Biochemist: The target is a cyclophilin TM1367-like domain-containing protein, or possibly one domain of it: MVETKILIDFEDIGIVECTLSDENNPRTYAAVLSRIPFESRANTWGAEIYFDTPITASIENSKKKVNIGDVAYWPPGKALCLFFGPTLASKGSEPVAASPVNVIGKVTKNIDVLSKVKDGTRLMVRFT

The starting binder is a nanobody, numbered sequentially along its chain: EVQLVESGGGLVQAGGSLRLSCVASGISVSSSVMAWYRQPPGNERDWVATIKKRGTNYADSVKGRFTVSRDNAKNTLYLQMNSLEPEDTATYYCWDAFRDIWGQGTLVTVSS

Structure prediction before any mutation:
């Protein structure tokens, strides 16, 4: 298992730290790291932030039911997703993705920043 | 009730063009993430194209030949397919990501 720390800097709002690992989705993990750093713009979907990436990856070991704090890649949208509570697909308190996602890590610091992020917020994904 | 209805499929010769439509009801196409998938005969359903609030994405096999778009006034998603090849023969489905709703599909047959 290999781990890598990254930062997601939401302009004028705050910075979250994520720890990514190759444990569950090693090909997606490698693909994501190969394109850092990059800029994007946030989208919200309940208690989920997602944003476009320059990353291409296929379905790997994907799932729809995820955990609070999960960082995942969503192939149909070429997007990274940050889950911090129930989404509009959720039936209860746990986050549910719109379709299967490749989980590659967790938000490990400042998860509360995500609740302040709005549609269109500029962001930068970078190494620590 | 959310419904998606595809149309515009048919028989076309290789090199030809076709435009598929997906009329939505019960949702707004402008506020959702929507995609086109296709199922070749005897095969699994394959991703083709996605349209998001910001941007579009395409499978490598269709990049440069297919264009996904939407008309908000008609609440309709389109797939413009150019330079069609026999390998593009499939039933084409539209999908609303946020509600996990599929249409019934429209058959496209590309003859050589």
């Amino acid at each position: 298992m290999v781990e890598t720390k990254i930062l997601i800097d939401f302009e004028d709002i705050g910075i979250v730290e994520c720890t990514l690992s190759d444990e569950n989705n090693p090909r997606t993990y490698a693909a994501v790291l190969s394109r850092i750093p990059f800029e994007s713009r946030a989208n919200t979907w309940g208690a989920e932030i997602y944003f476009d990436t320059p990353i291409t990856a296929s379905i790997e070991n994907s799932k729809k039911k995820v955990n609070i704090g999960d960082v995942a890649y969503w192939p149909p949208g070429k997007a990274l997703c940050l889950f911090f509570g129930p989404t509009l697909a959720s039936k209860g308190s746990e986050p549910v993705a719109a379709s299967p996602v490749n989980v590659i890590g967790k938000v490990t610091k400042n998860i509360d920043v995500l609740s302040k992020v709005k549609d269109g917020t500029r962001l930068m994904v970078r190494f620590t | 009730e959310v419904q998606l209805v595809e149309s515009g499929g048919g028989l076309v010769q290789a090199g030809g063009s076709l435009r598929l439509s997906c009329v939505a009801s019960g949702i707004s196409v402008s506020s959702s993430v929507m995609a086109w998938y296709r199922q070749p005969p005897g095969n699994e359903r394959d991703w083709v194209a996605t349209i998001k609030k910001r941007g579009t994405n395409y499978a490598d096999s269709v990049k440069g030949r297919f264009t996904v778009s939407r008309d908000n006034a008609k609440n309709t998603l389109y797939l413009q397919m150019n330079s069609l090849e026999p390998e593009d023969t499939a039933t084409y489905y539209c999908w609303d990501a946020f509600r996990d709703i599929w249409g019934q599909g429209t058959l496209v047959t590309v003859s050589s």

Where does it sit?

Structural biologist: Every structure and outcome here is a computed prediction, not a laboratory measurement. The binder's Val33, Trp95 and Ala97 rest on target Trp74, its Phe98 on Trp45, and its Trp47 and Thr50 on Pro76. Binder Lys52, Lys53 and Asp100 form salt bridges with target Asp52, Asp119 and Lys64, respectively.

Biochemist: Is binding preserved with binder mutations K53R and N57Q?

Structural biologist: No, predicted binding is reduced. In CDR2, Lys53 pairs with target Asp119 and Asn57 lies against target Lys78. Both replacements are conservative but larger, and no reliable pose emerges, so reach may matter.

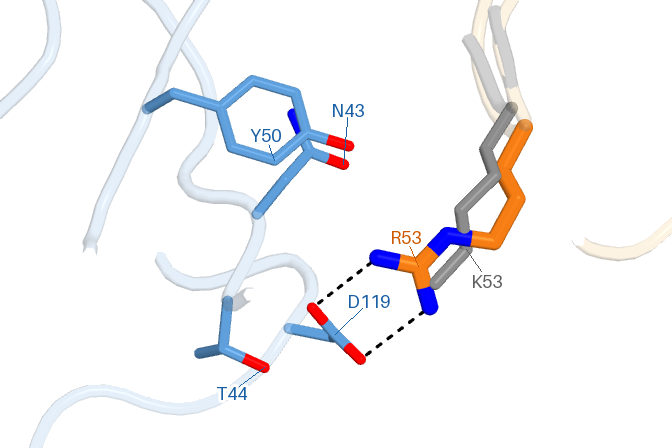
K53R near target Asn43 and Asp119, with the old side chain gray, the new orange and target residues blue. Here and below, any dashes link polar atoms that lie close in one sampled model; only those that persist from model to model count as bonds in the text.

Biochemist: Does the K52E, R54S variant gain or lose affinity?

Structural biologist: It loses predicted affinity, and its placement is uncertain. Glutamate would put negative charge beside target Asp52, replacing a salt bridge with likely repulsion. Arg54, which hydrogen-bonds to target Asn43, also goes.

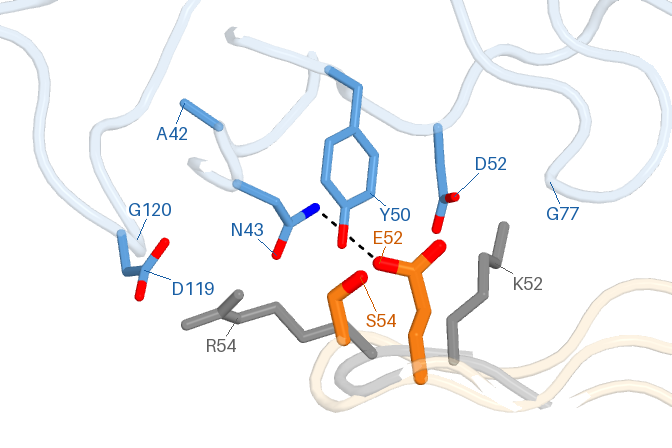
K52E and R54S near target Asn43, Asp52 and Gly77.

Biochemist: How would you categorise T50L, K52Q, W95D and F98K together?

Structural biologist: As affinity-reducing in the prediction, with no dependable pose. The CDR2 mutations remove Thr50's hydroxyl and Lys52's charge, while CDR3 trades aromatic rings for charges beside target Trp74 and Trp45. Any of these could contribute.

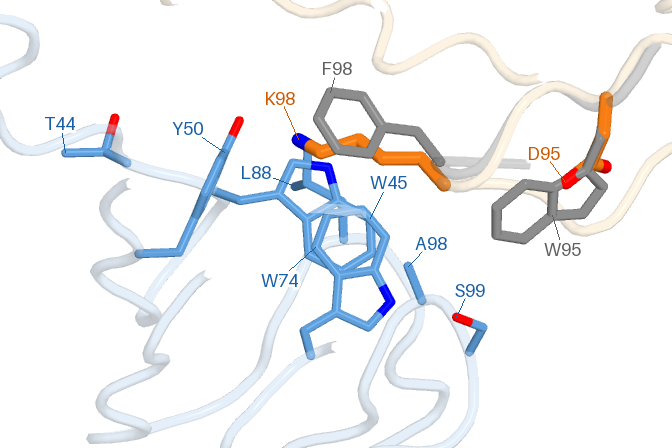
F98K and W95D near target Trp45 and Trp74, laid onto the earlier design's pose.

Biochemist: Do S30L and A97M make the binder stick better?

Structural biologist: No, predicted binding worsens and the pose is unresolved. Ser30 in CDR1 has no lasting contact, while Ala97 sits against target Trp74, where methionine may be too large.

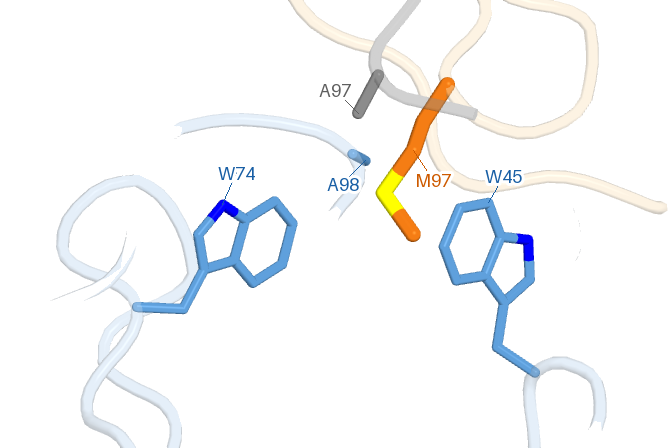
A97M near target Trp45, Trp74 and Ala98.

Biochemist: How do V29P, S32G, R54G and F98Q affect the favourability of binding?

Structural biologist: It is predicted to rise, so this becomes the working design. Positions 29 and 32 make no steady contact before or after. Gly54 gives up the hydrogen bond to target Asn43, and Gln98 lies against Leu88 where Phe98 met Trp45.

Binder Val33, Lys52 and Lys53 gain packing on target Trp45, Tyr50 and Asn43, respectively. Trp95 and Ala97 leave target Trp74, and Lys52 loses its hydrogen bond to Gly77. Proline and glycine may reshape the loops, but no single mutation can take the credit.

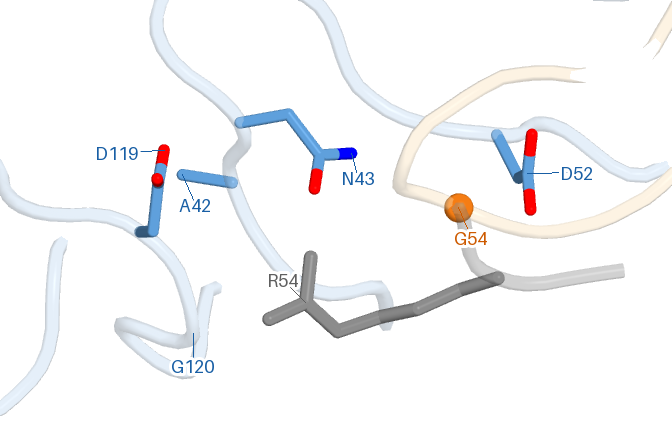
R54G near target Asn43, Asp52 and Asp119.

Biochemist: Were the working design to carry T50V and K52Y, how would it fare?

Structural biologist: Far worse, by prediction, with no credible pose. Valine cannot make Thr50's hydrogen bond to the backbone of target Pro76, and tyrosine cannot keep Lys52's salt bridge to Asp52. This variant doesn't separate those losses.

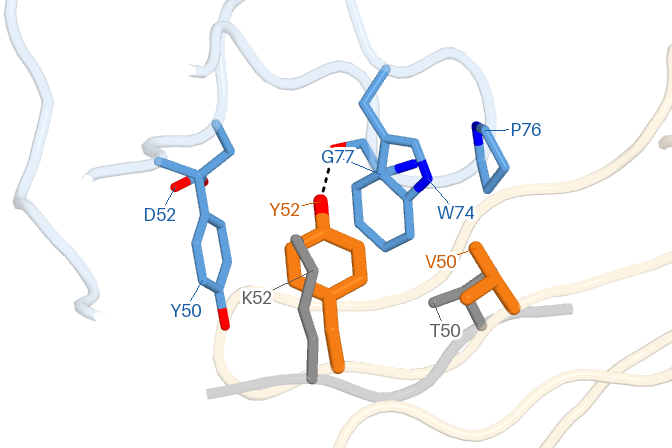
K52Y and T50V near target Asp52, Pro76 and Gly77.

Biochemist: Does binding survive T50Q and G54I?

Structural biologist: It is predicted to fall sharply, leaving the placement uncertain. Glutamine is longer than the threonine against target Pro76, and isoleucine adds bulk where Gly54 just brushes Asn43 and Asp52. Either might crowd CDR2.

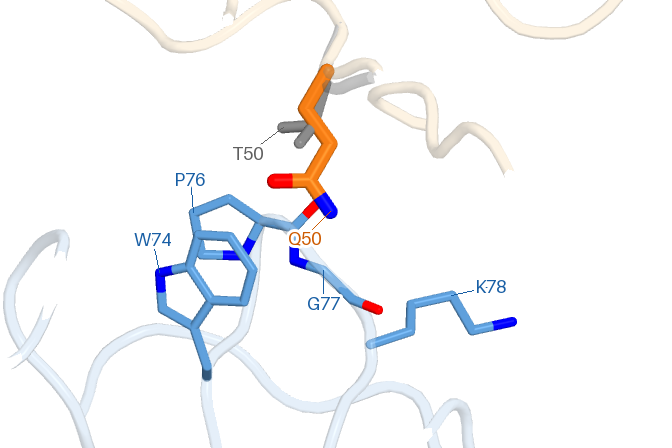
T50Q near target Trp74, Pro76 and Gly77, laid onto the earlier design's pose.

Biochemist: Is affinity gained or lost with K53R and W95I?

Structural biologist: A great deal is lost in the prediction, and no pose is convincing. Lys53 meets target Asn43, the Thr44 backbone and Asp119, an arrangement arginine may not reproduce. Isoleucine lacks the broad ring that Trp95 lays against target Ala98 and Ser99.

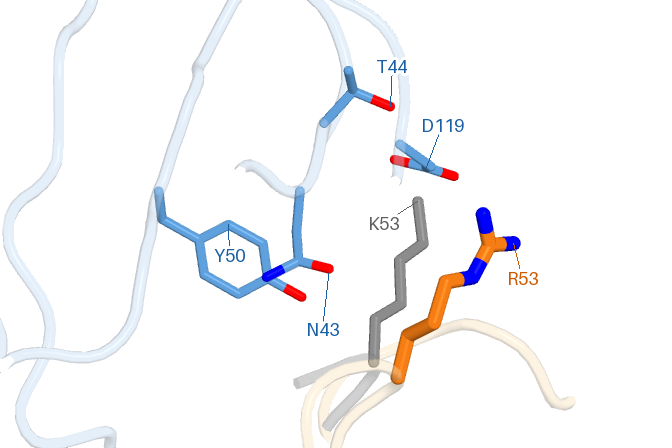
K53R near target Asn43, Thr44 and Asp119, laid onto the earlier design's pose.

Biochemist: Which category fits K53M, N57W, W95D and A97L?

Structural biologist: Strongly affinity-reducing, as modelled, without a settled pose. Methionine cannot form a salt bridge with target Asp119, and aspartate removes Trp95's packing surface. Larger residues also replace Asn57 against target Gly77 and Ala97 against Trp45, so the cause is ambiguous.

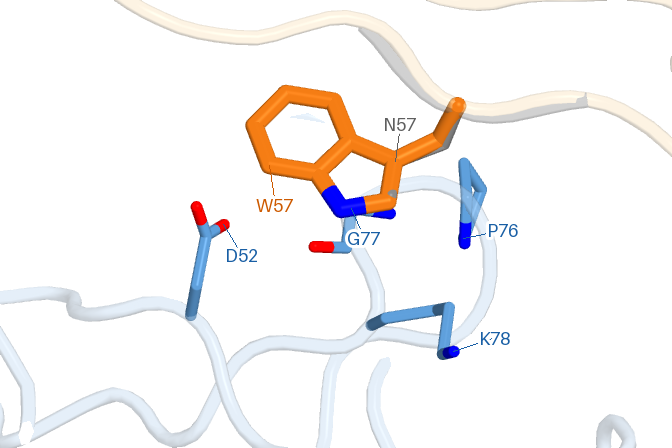
N57W near target Pro76, Gly77 and Lys78, laid onto the earlier design's pose.

Biochemist: Do S31Y and T50V help it stick?

Structural biologist: Yes, predicted binding improves, and both are carried forward. Ser31's hydrogen bond to target Trp45 disappears, and Tyr31 finds no steady partner. Val50 still packs against target Pro76, without threonine's hydrogen bond.

The pose shifts: framework Tyr37 gains packing and a hydrogen bond with target Ser99, and Lys52 regains the Gly77 backbone, while the recently gained packing of Val33, Lys52 and Lys53 goes. Valine is evidently acceptable, which points to K52Y as the likelier problem in its earlier pairing.

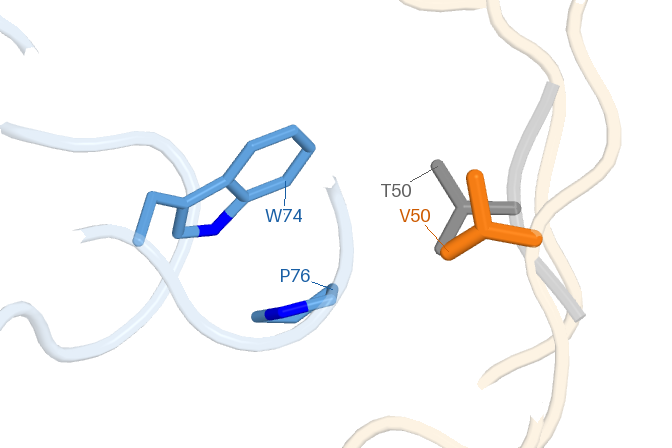
T50V near target Trp74 and Pro76.

Biochemist: What do V33W and D100Y do to the favourability of binding?

Structural biologist: It is predicted to go down. Val33 only grazes target Tyr50 and Trp74, whereas tryptophan packs against both and reaches Asp52, Gly77 and Ala79. Tyr100 keeps Asp100's contacts with target Trp45 and Leu88 and adds Ala89. However, binder Trp95 loses its packing on Trp45, so the added bulk may displace a useful contact.

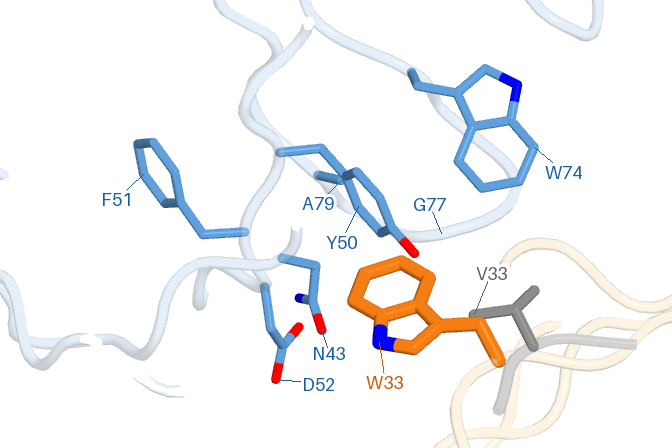
V33W near target Tyr50, Asp52, Trp74, Gly77 and Ala79.

Biochemist: How would a variant with S28T, P29G, N57Y and Q98N fare?

Structural biologist: Far worse than the working design, the prediction says, with no trustworthy pose. Ser28 and Pro29 lack steady contacts, and Gln98 only skims target Leu88. Asn57 now hydrogen-bonds to the backbone of target Pro75 and Pro76, making the loss of its compact amide the main suspect, though Gly29 could also loosen CDR1.

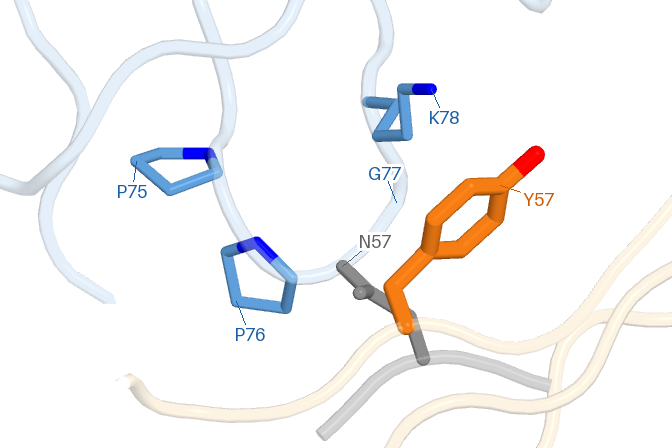
N57Y near target Pro75, Pro76 and Lys78.

Biochemist: Is binding preserved with V50T alone?

Structural biologist: No, it is predicted to be greatly reduced. Threonine keeps the packing and restores its hydrogen bond to target Pro76, but Asn57 loses its own bond to that backbone, and Trp95 loses contact with target Trp45. The hydroxyl may compete with Asn57. This isolates valine's advantage in this background.

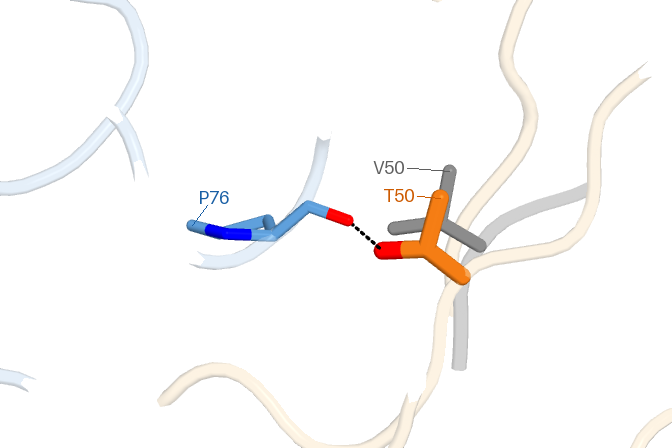
V50T beside target Pro76.

Biochemist: Does V33L gain or lose affinity?

Structural biologist: It gains predicted affinity and becomes the working design. Leucine in CDR1 packs against target Trp74, which valine only grazes. The slightly longer hydrophobic side chain probably closes a gap.

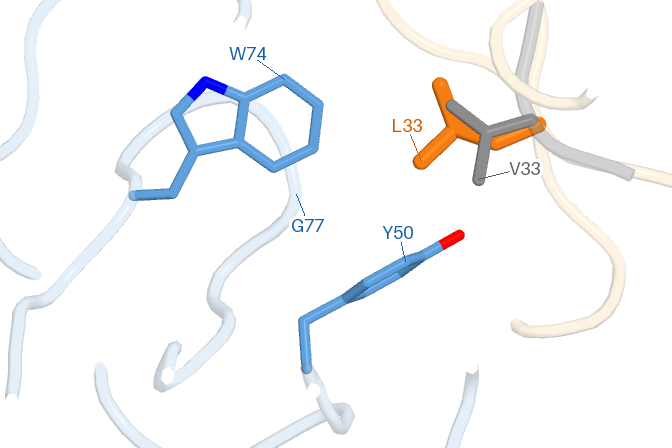
V33L near target Tyr50, Trp74 and Gly77.

Biochemist: How do you classify L33I with D100S?

Structural biologist: As affinity-reducing in the prediction. Ile33 keeps target Trp74 and adds Tyr50. Ser100 stays against target Leu88 and hydrogen-bonds to its backbone, but loses Asp100's packing on Trp45. That loss or isoleucine's different branching could matter; the contacts don't settle it.

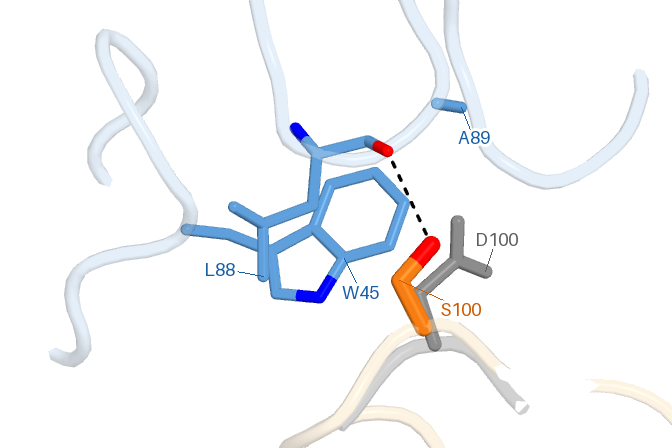
D100S near target Trp45, Leu88 and Ala89.

Biochemist: Does it stick better with L33A and N57Y?

Structural biologist: No, predicted binding is much worse, and no clear pose emerges. Alanine is probably too short to replace leucine against target Trp74, and tyrosine is unlikely to reproduce Asn57's bonds to the Pro75 and Pro76 backbone.

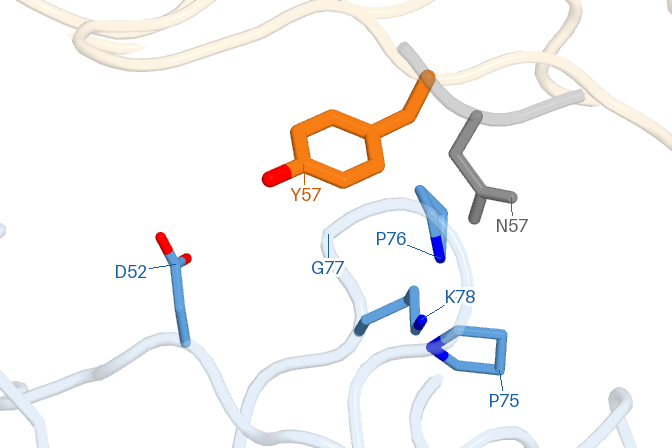
N57Y near target Pro75, Pro76, Gly77 and Lys78.

Biochemist: Which design is best overall?

Structural biologist: The one carrying V29P, S31Y, S32G, V33L, T50V, R54G and F98Q. It is predicted to bind far better than the start, with a confidently modelled interface: EVQLVESGGGLVQAGGSLRLSCVASGISPSYGLMAWYRQPPGNERDWVAVIKKGGTNYADSVKGRFTVSRDNAKNTLYLQMNSLEPEDTATYYCWDAQRDIWGQGTLVTVSS

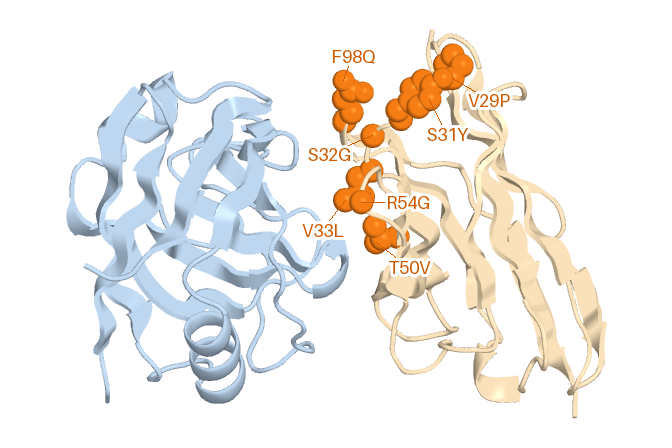
The whole final complex, with the target pale blue, the binder pale orange and side chains that differ from the start as orange spheres.

Biochemist: What does this target want from a binder?

Structural biologist: The predictions favor well-fitted hydrophobic packing bordered by specific polar contacts. Target Trp74 suits a medium aliphatic residue at binder position 33, best leucine among those tried. Target Pro76 suits Trp47 and a small nonpolar Val50, leaving Asn57 to hydrogen-bond to the backbone there. Lys52 supplies positive charge for target Asp52 and a hydrogen bond to Gly77.

In CDR3, the broad ring of Trp95 covers target Trp45, Trp74 and Ala98. Small Ala97 hydrogen-bonds through its backbone to Trp45, and Asp100 packs against Trp45 and Leu88. Framework Tyr37 holds target Ser99.

The predictions argue against threonine at 50 in this pose. More tentatively, since these mutations came in groups, they disfavor replacing Lys52, Lys53 or Trp95 and enlarging Asn57 or Ala97. Extra contacts bring no predicted benefit when they come at the expense of packing on target Trp45.